# Mutating a nanobody against an SOS-response repressor

The target was an SOS-response transcriptional repressor, or possibly one domain of it.

Target sequence: MKVNIWKIRNERGLSLDDLELLTGINRNRINRIEQENPKYFPNILELEKIAEALDLKIIDLFDSDYKM

Starting nanobody (VHH, 115 residues): QVQLVESGGALVQPGGSLRLSCAASGFISRYKLLRWYRQAPGKEREWVAGMRVKDGSTSYEDSVKGRFTISRDDARNTVYLQMNSLKPEDTAVYYCNVVRREQYWGQGTQVTVSS

Structure prediction before any mutation:
Amino acid sequence: MKVNIWKIRNERGLSLDDLELLTGINRNRINRIEQENPKYFPNILELEKIAEALDLKIIDLFDSDYKM
Amino acid sequence: QVQLVESGGALVQPGGSLRLSCAASGFISRYKLLRWYRQAPGKEREWVAGMRVKDGSTSYEDSVKGRFTISRDDARNTVYLQMNSLKPEDTAVYYCNVVRREQYWGQGTQVTVSS
């Protein structure tokens, strides 16, 4: 599974502070979620908050062989 | 495809106040985030203030905290920036910005703080 939040956030010109304001998730936690490191993968509730903030579906936030 | 038009920029003495307005051609309630940026001559555009549309929560750049206030009037589709205790370093073109999936910018309004 690969998380695509960094790419989407930067394409939209949003800072970590912007996304913290929008989601209520601490910016350091968002920064860890954006890393290419399996140790910091988001939980489903975090993905829901981020999807709402970005006006996306949860499935738009990650790539997986089991998504389709 | 919202159009944003800023106004209220002026020449003001240090310690003075201004209120900037950003009139939107459409409903600002359709966006997720409202922001103000500024750009001083020879510098990159920098973030100043933001507001989450959903609940009105705000965030500010450290150098303007306590002096600047972002607000909005949904009925008039207008975003405001109240600027108090202005300093020469606040001299810049101020831009309004709104975000949902895409972001949209106004053309800017000039604020000059000088004796």
């Amino acid at each position: 599974m690969k998380v695509n939040i960094w790419k989407i956030r930067n394409e939209r010109g949003l800072s970590l502070d912007d996304l913290e304001l929008l989601t209520g998730i601490n910016r350091n936690r968002i920064n860890r979620i954006e890393q290419e490191n399996p140790k910091y993968f988001p939980n489903i509730l975090e993905l829901e908050k981020i999807a709402e903030a970005l006006d996306l579906k949860i499935i738009d936030l990650f790539d997986s062989d089991y998504k389709m | 495809q919202v159009q944003l038009v800023e106004s209220g920029g002026a020449l003001v003495q240090p310690g003075g106040s201004l209120r900037l307005s950003c009139a939107a051609s459409g409903f600002i309630s359709r966006y997720k985030l409202l922001r103000w940026y500024r750009q001083a001559p020879g510098k990159e555009r920098e973030w100043v203030a933001g507001m989450r549309v959903k609940d009105g929560s705000t965030s500010y750049e450290d150098s303007v905290k306590g002096r600047f206030t972002i607000s909005r009037d949904d009925a008039r589709n207008t975003v405001y920036l109240q600027m108090n205790s202005l300093k020469p370093e606040d001299t810049a073109v101020y831009y309004c910005n709104v975000v949902r999936r895409e972001q949209y910018w106004g053309q800017g309004t000039q604020v000059t703080v000088s004796s």

The site comprised two stretches of the target. One held helical Arg12, Asp18, Leu21 and Leu22, with Gly13 and Leu14 in a loop. The other ran from helical Glu52, Ala53 and Leu54 into loop residues Asp55 and Leu56.

All structures and changes in binding were computed, and none was measured. Each variant carried one nanobody mutation and was compared with the incumbent, the best design up to that point. Numbering is sequential along each chain and follows no antibody scheme.

## 1. Ser57Ala

With Ser57Ala in CDR2, recognition of the target was predicted to improve. Both side chains only grazed target Leu21. Elsewhere, nanobody Arg52 gained a hydrogen bond to the Leu21 backbone, and nanobody Lys54 formed a salt bridge with target Glu52. The benefit therefore seemed indirect, perhaps a resettling of the loop. This variant became the incumbent.

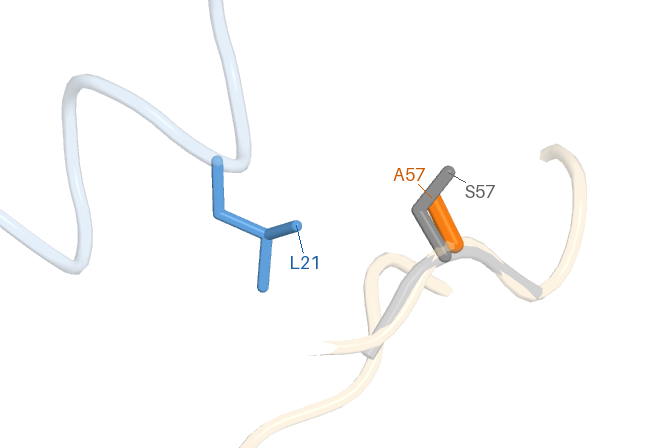
Ser57Ala near target Leu21, with the old side chain in gray, the new one in orange and target residues in blue. Throughout, dashed lines are the polar contacts of just the one model drawn; the description keeps to bonds found in a majority of the models.

## 2. Ser59Val

The Ser59Val mutation in CDR2 severely compromised predicted affinity. Serine had packed against target Leu21, whereas the valine variant could not be placed reliably on the target. A hydrophobic group might seem to suit a leucine neighbor, but the branched side chain may have needed too much room. Ser59 stayed.

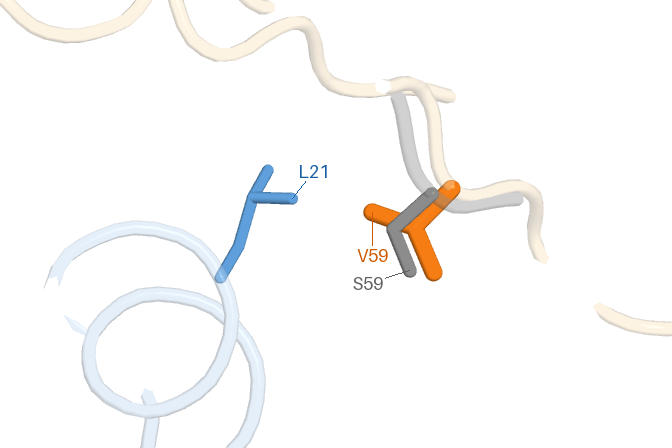
Ser59Val beside target Leu21.

## 3. Leu33Ile

In the calculations, Leu33Ile in CDR1 appeared to weaken binding greatly. Leucine had rested against target Asp18 and Leu22, and no dependable complex emerged with its isomer. Isoleucine is similarly hydrophobic but branches closer to the backbone, so shape probably mattered here. The mutation was dropped.

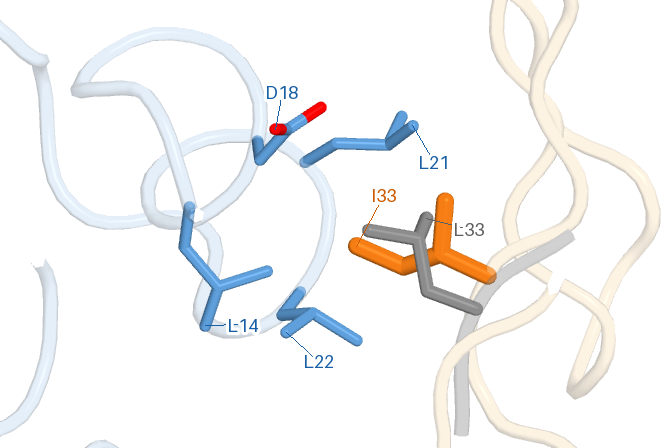
Leu33Ile with target Leu14, Asp18, Leu21 and Leu22.

## 4. Arg101Ala

With Arg101Ala in CDR3, expected affinity fell steeply. Arginine had packed against target Arg12 and Asp55, forming both a salt bridge with Asp55 and a hydrogen bond to its backbone. Alanine left the binding mode uncertain. Those interactions apparently outweighed any repulsion from the positive Arg12, and Arg101 was retained.

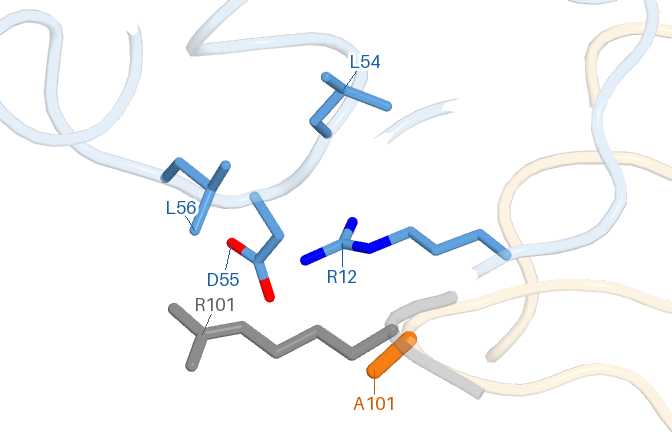
Arg101Ala with target Arg12, Leu54, Asp55 and Leu56.

## 5. Lys32Gly

Lys32Gly in CDR1 was highly unfavorable for modelled binding. Lysine had made a salt bridge with target Glu52, hydrogen-bonded to its backbone and lain against Asp55. The glycine variant found no convincing position on the target. Removing the side chain probably left this patch unsupported and may have loosened the loop. The incumbent stood.

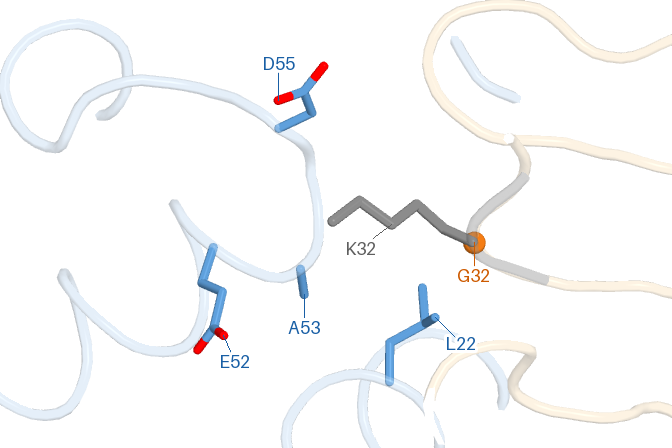
Lys32Gly with target Leu22, Glu52, Ala53 and Asp55.

## 6. Arg52Lys

Following Arg52Lys in CDR2, the complex was predicted to be more stable. Lysine preserved the packing on target Leu21 and Leu22 and the hydrogen bond to the Leu22 backbone, losing only the bond to the Leu21 backbone. The contacts did not explain the gain, though a slimmer cation may have fitted better. This variant, carrying Ser57Ala too, became the incumbent.

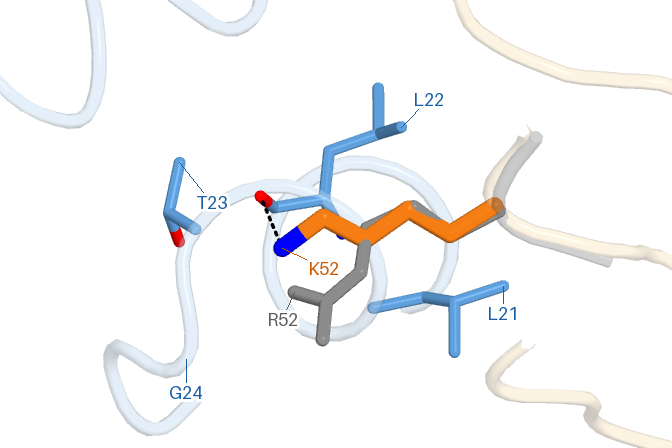
Arg52Lys with target Leu21, Leu22, Thr23 and Gly24.

## 7. Ser59Trp

Once Ser59Trp was made, predicted recognition deteriorated sharply. In the incumbent, this CDR2 serine only brushed target Leu21. Tryptophan offered far more surface, yet yielded no trustworthy complex. As with valine, limited room was a plausible reason, and serine was kept.

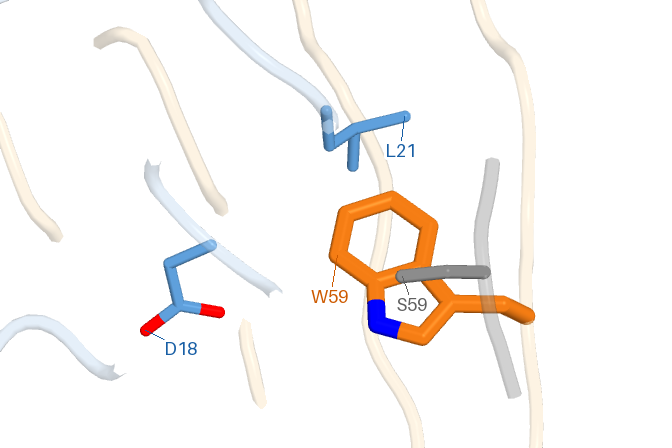
Ser59Trp near target Asp18 and Leu21.

## 8. Lys52Met

The Lys52Met mutation cost a great deal of computed affinity. Lysine had laid its chain across target Leu21 and Leu22 while hydrogen-bonding to the Leu22 backbone. With methionine, the nanobody's placement became unreliable. Methionine has similar reach but no charged, hydrogen-donating tip, suggesting that hydrophobic packing alone was insufficient here. Lys52 remained.

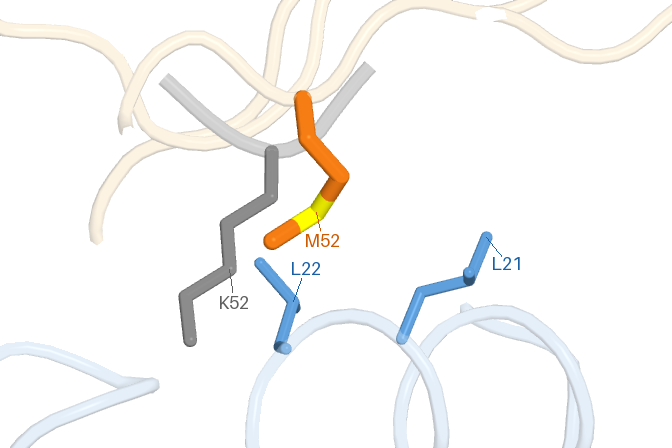
Lys52Met against target Leu21 and Leu22.

## 9. Lys32Tyr

In the models, Lys32Tyr appeared to compromise binding severely. Tyrosine exchanged the contacts with target Glu52 and Asp55 for a hydrogen bond to Arg12 and packing on Leu22 and Leu54. Nanobody Ser59 settled against Leu21, but Arg100 lost its backbone hydrogen bond to Arg12, and both Arg100 and Arg101 stopped packing on Asp55. The bulky ring may have disturbed CDR3, and it was not adopted.

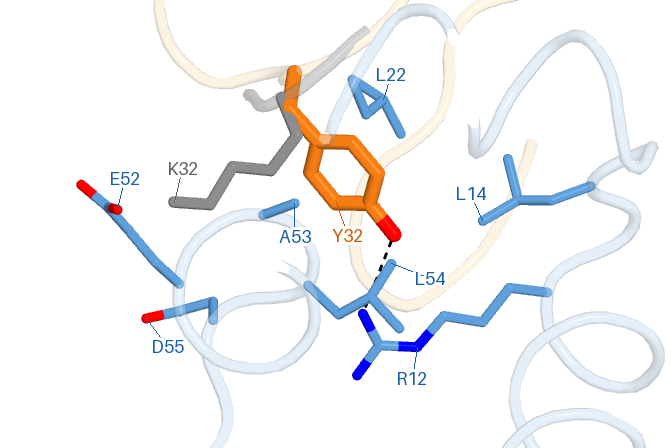
Lys32Tyr among target Arg12, Leu14, Leu22, Glu52, Leu54 and Asp55.

## 10. Val99Pro

With Val99Pro in CDR3, predicted affinity decreased greatly. Proline packed on target Leu14 as valine had. However, nanobody Arg100 lost its backbone hydrogen bond to Arg12 and its packing on Asp55, while Lys32 lost its salt bridge with Glu52. Proline restricts the backbone and lacks an amide hydrogen, so it probably distorted the loop. Valine was kept.

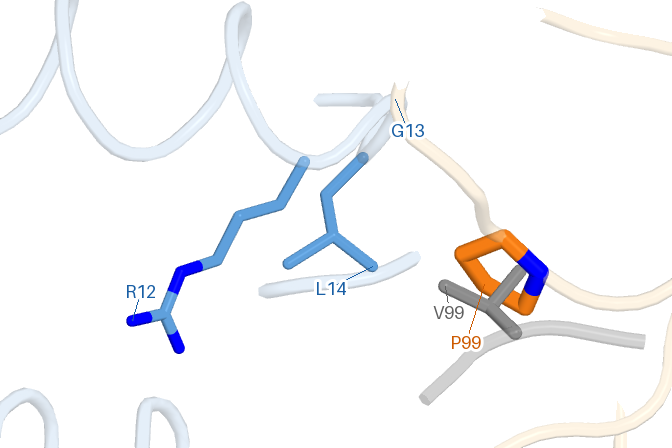
Val99Pro near target Arg12, Gly13 and Leu14, with the old binder laid onto the new pose.

## 11. Thr58Tyr

Thr58Tyr in CDR2 was roughly neutral for computed binding. Threonine and tyrosine both made only glancing contact with target Leu21. The side chain probably pointed away from the interface, where a ring would neither help nor clash. The incumbent was unchanged.

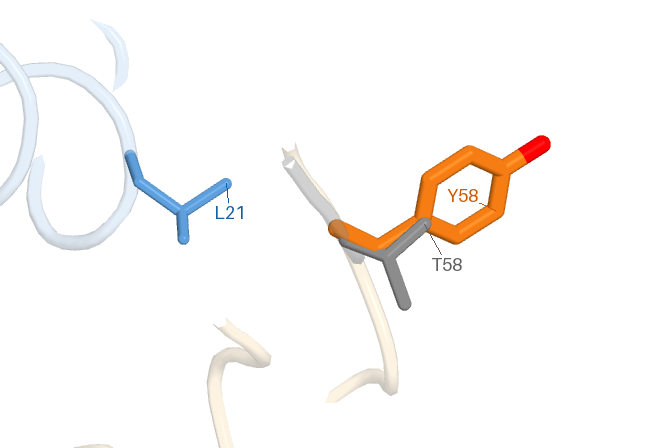
Thr58Tyr near target Leu21.

## 12. Val99Asp

Following Val99Asp, the modelled complex was much less stable. Valine had sat against target Leu14, and aspartate produced no credible arrangement. Although target Arg12 lay nearby, shielding a carboxylate from water beside a leucine was probably too costly. The mutation was discarded.

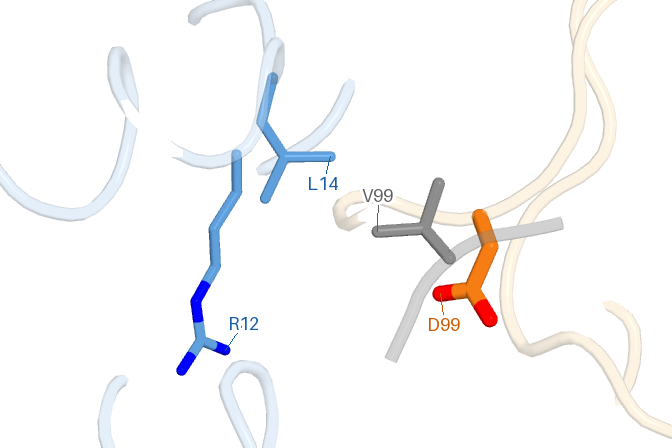
Val99Asp with target Arg12 and Leu14.

## 13. Ser59Asp

When Ser59Asp was introduced, recognition was predicted to deteriorate drastically. Serine had scarcely reached target Leu21, yet aspartate left no well-defined complex. Branched, aromatic and acidic replacements had now all fared badly. That suggested a need for serine's small size or its hydroxyl, although its sparse contacts could not establish which. Ser59 stayed.

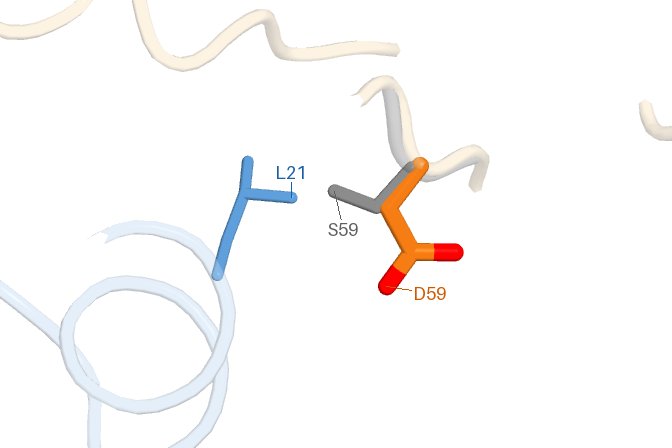
Ser59Asp near target Leu21, with the variant laid onto the earlier design's pose.

## 14. Thr58Gln

The Thr58Gln mutation largely spared predicted affinity. Glutamine, like threonine, just skimmed target Leu21. Neighboring nanobody Ser59 now packed on that leucine, without evident benefit. Position 58 again behaved as a tolerant edge position, and the incumbent kept threonine.

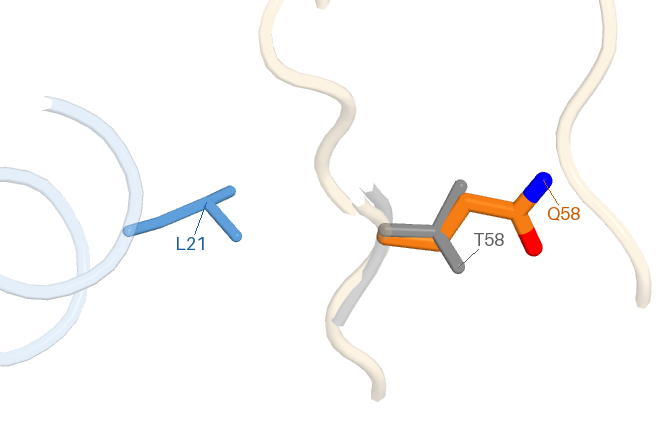
Thr58Gln near target Leu21.

## 15. Val99Ala

By computation, Val99Ala appeared to be about neutral. Alanine gave up valine's packing on target Leu14 and made no persistent contact. Nanobody Arg100 lost its backbone hydrogen bond to Arg12, while Ser59 gained packing on Leu21. The Leu14 contact thus seemed dispensable, implying that proline and aspartate had introduced problems of their own. Val99 was retained.

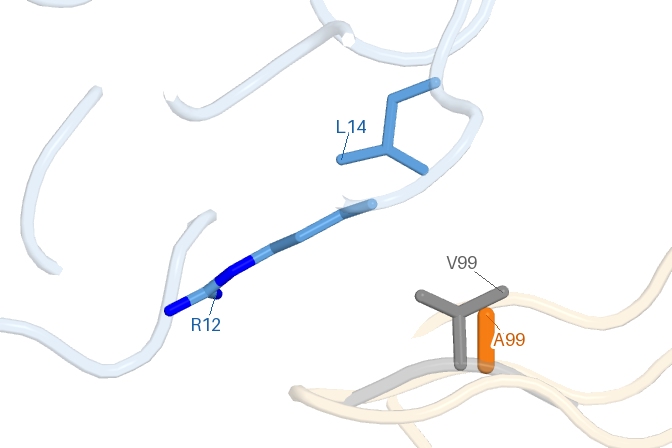
Val99Ala with target Arg12 and Leu14.

## 16. Lys32Gln

With Lys32Gln, expected affinity decreased, though less than with glycine or tyrosine. Glutamine kept the hydrogen bond to the target's Glu52 backbone and the packing on Asp55, and added a bond to the Ala53 backbone. The salt bridge was gone, and the extra hydrogen bond apparently did not make up for it. The incumbent stood.

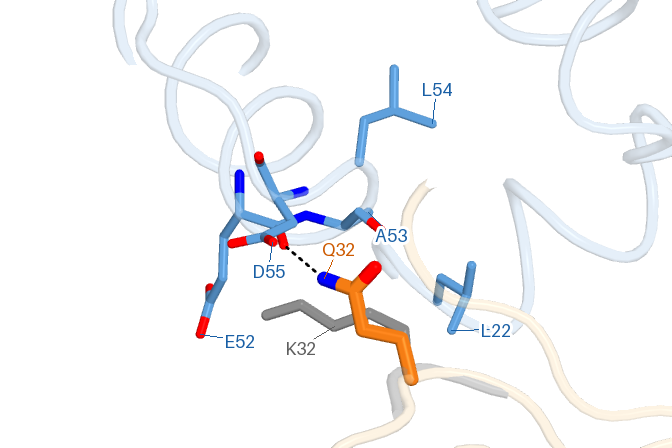
Lys32Gln with target Leu22, Glu52, Ala53, Leu54 and Asp55.

## 17. Lys32Ile

Lys32Ile was favorable for predicted binding. Isoleucine abandoned lysine's contacts with target Glu52 and Asp55 and packed on Leu54 instead. Nanobody Val99 gained packing on Arg12, while Arg100 stopped packing on Asp55, and Arg101 on both Arg12 and Asp55. A compact hydrophobic fit apparently more than repaid the lost salt bridge. Unlike tyrosine, which also reached Leu54, isoleucine preserved the Arg100 backbone hydrogen bond to Arg12. This variant became the incumbent.

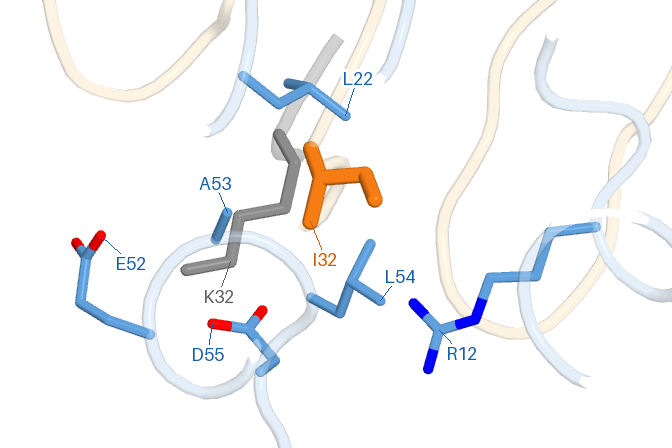
Lys32Ile among target Arg12, Leu22, Glu52, Ala53, Leu54 and Asp55.

## The final design

The best design combined Lys32Ile, Arg52Lys and Ser57Ala. It was predicted to bind far better than the starting nanobody, and its interface was modelled with confidence.

Final sequence: QVQLVESGGALVQPGGSLRLSCAASGFISRYILLRWYRQAPGKEREWVAGMKVKDGATSYEDSVKGRFTISRDDARNTVYLQMNSLKPEDTAVYYCNVVRREQYWGQGTQVTVSS

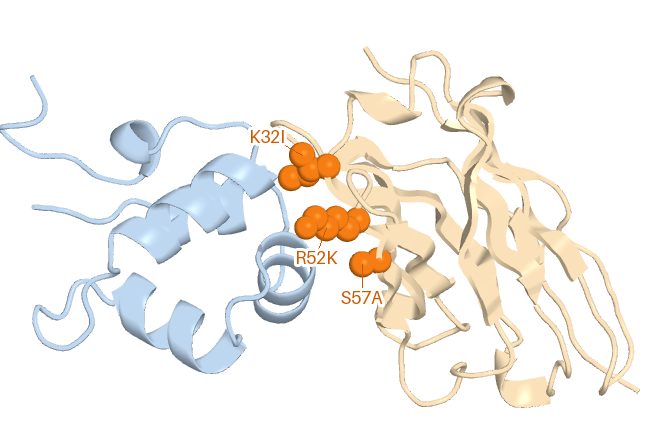
The whole final complex, with the target in pale blue, the nanobody in pale orange and side chains that differ from the start as orange spheres.

## What this target wants from a binder

The predictions favored closely fitted aliphatic side chains on the target's leucines: binder Ile32 on Leu54, and Leu33 on Leu22 and Asp18. Position 52 did best with lysine, which both covered Leu21 and Leu22 and hydrogen-bonded to the Leu22 backbone. Alanine was preferred to serine at 57, apparently for indirect reasons.

Positive residues met the target's acids. Binder Arg35 paired with Asp18 and hydrogen-bonded to the Gly13 backbone, while Lys54 paired with Glu52, though neither binder residue was mutated. In CDR3, Val99 packed on target Arg12 and Leu14, and the Arg100 backbone hydrogen-bonded to Arg12. Arginine was strongly preferred to alanine at 101, but that comparison preceded the final design, where its only clear interaction was an unfavorable closeness to Arg12.

The predictions argued against glycine, tyrosine or glutamine at 32, isoleucine at 33, methionine at 52, proline or aspartate at 99, and every larger residue tried in place of Ser59. Position 58 tolerated both substitutions, and position 99 accepted alanine. Overall, the models favored side chains of the right shape and charge over added bulk or additional contacts.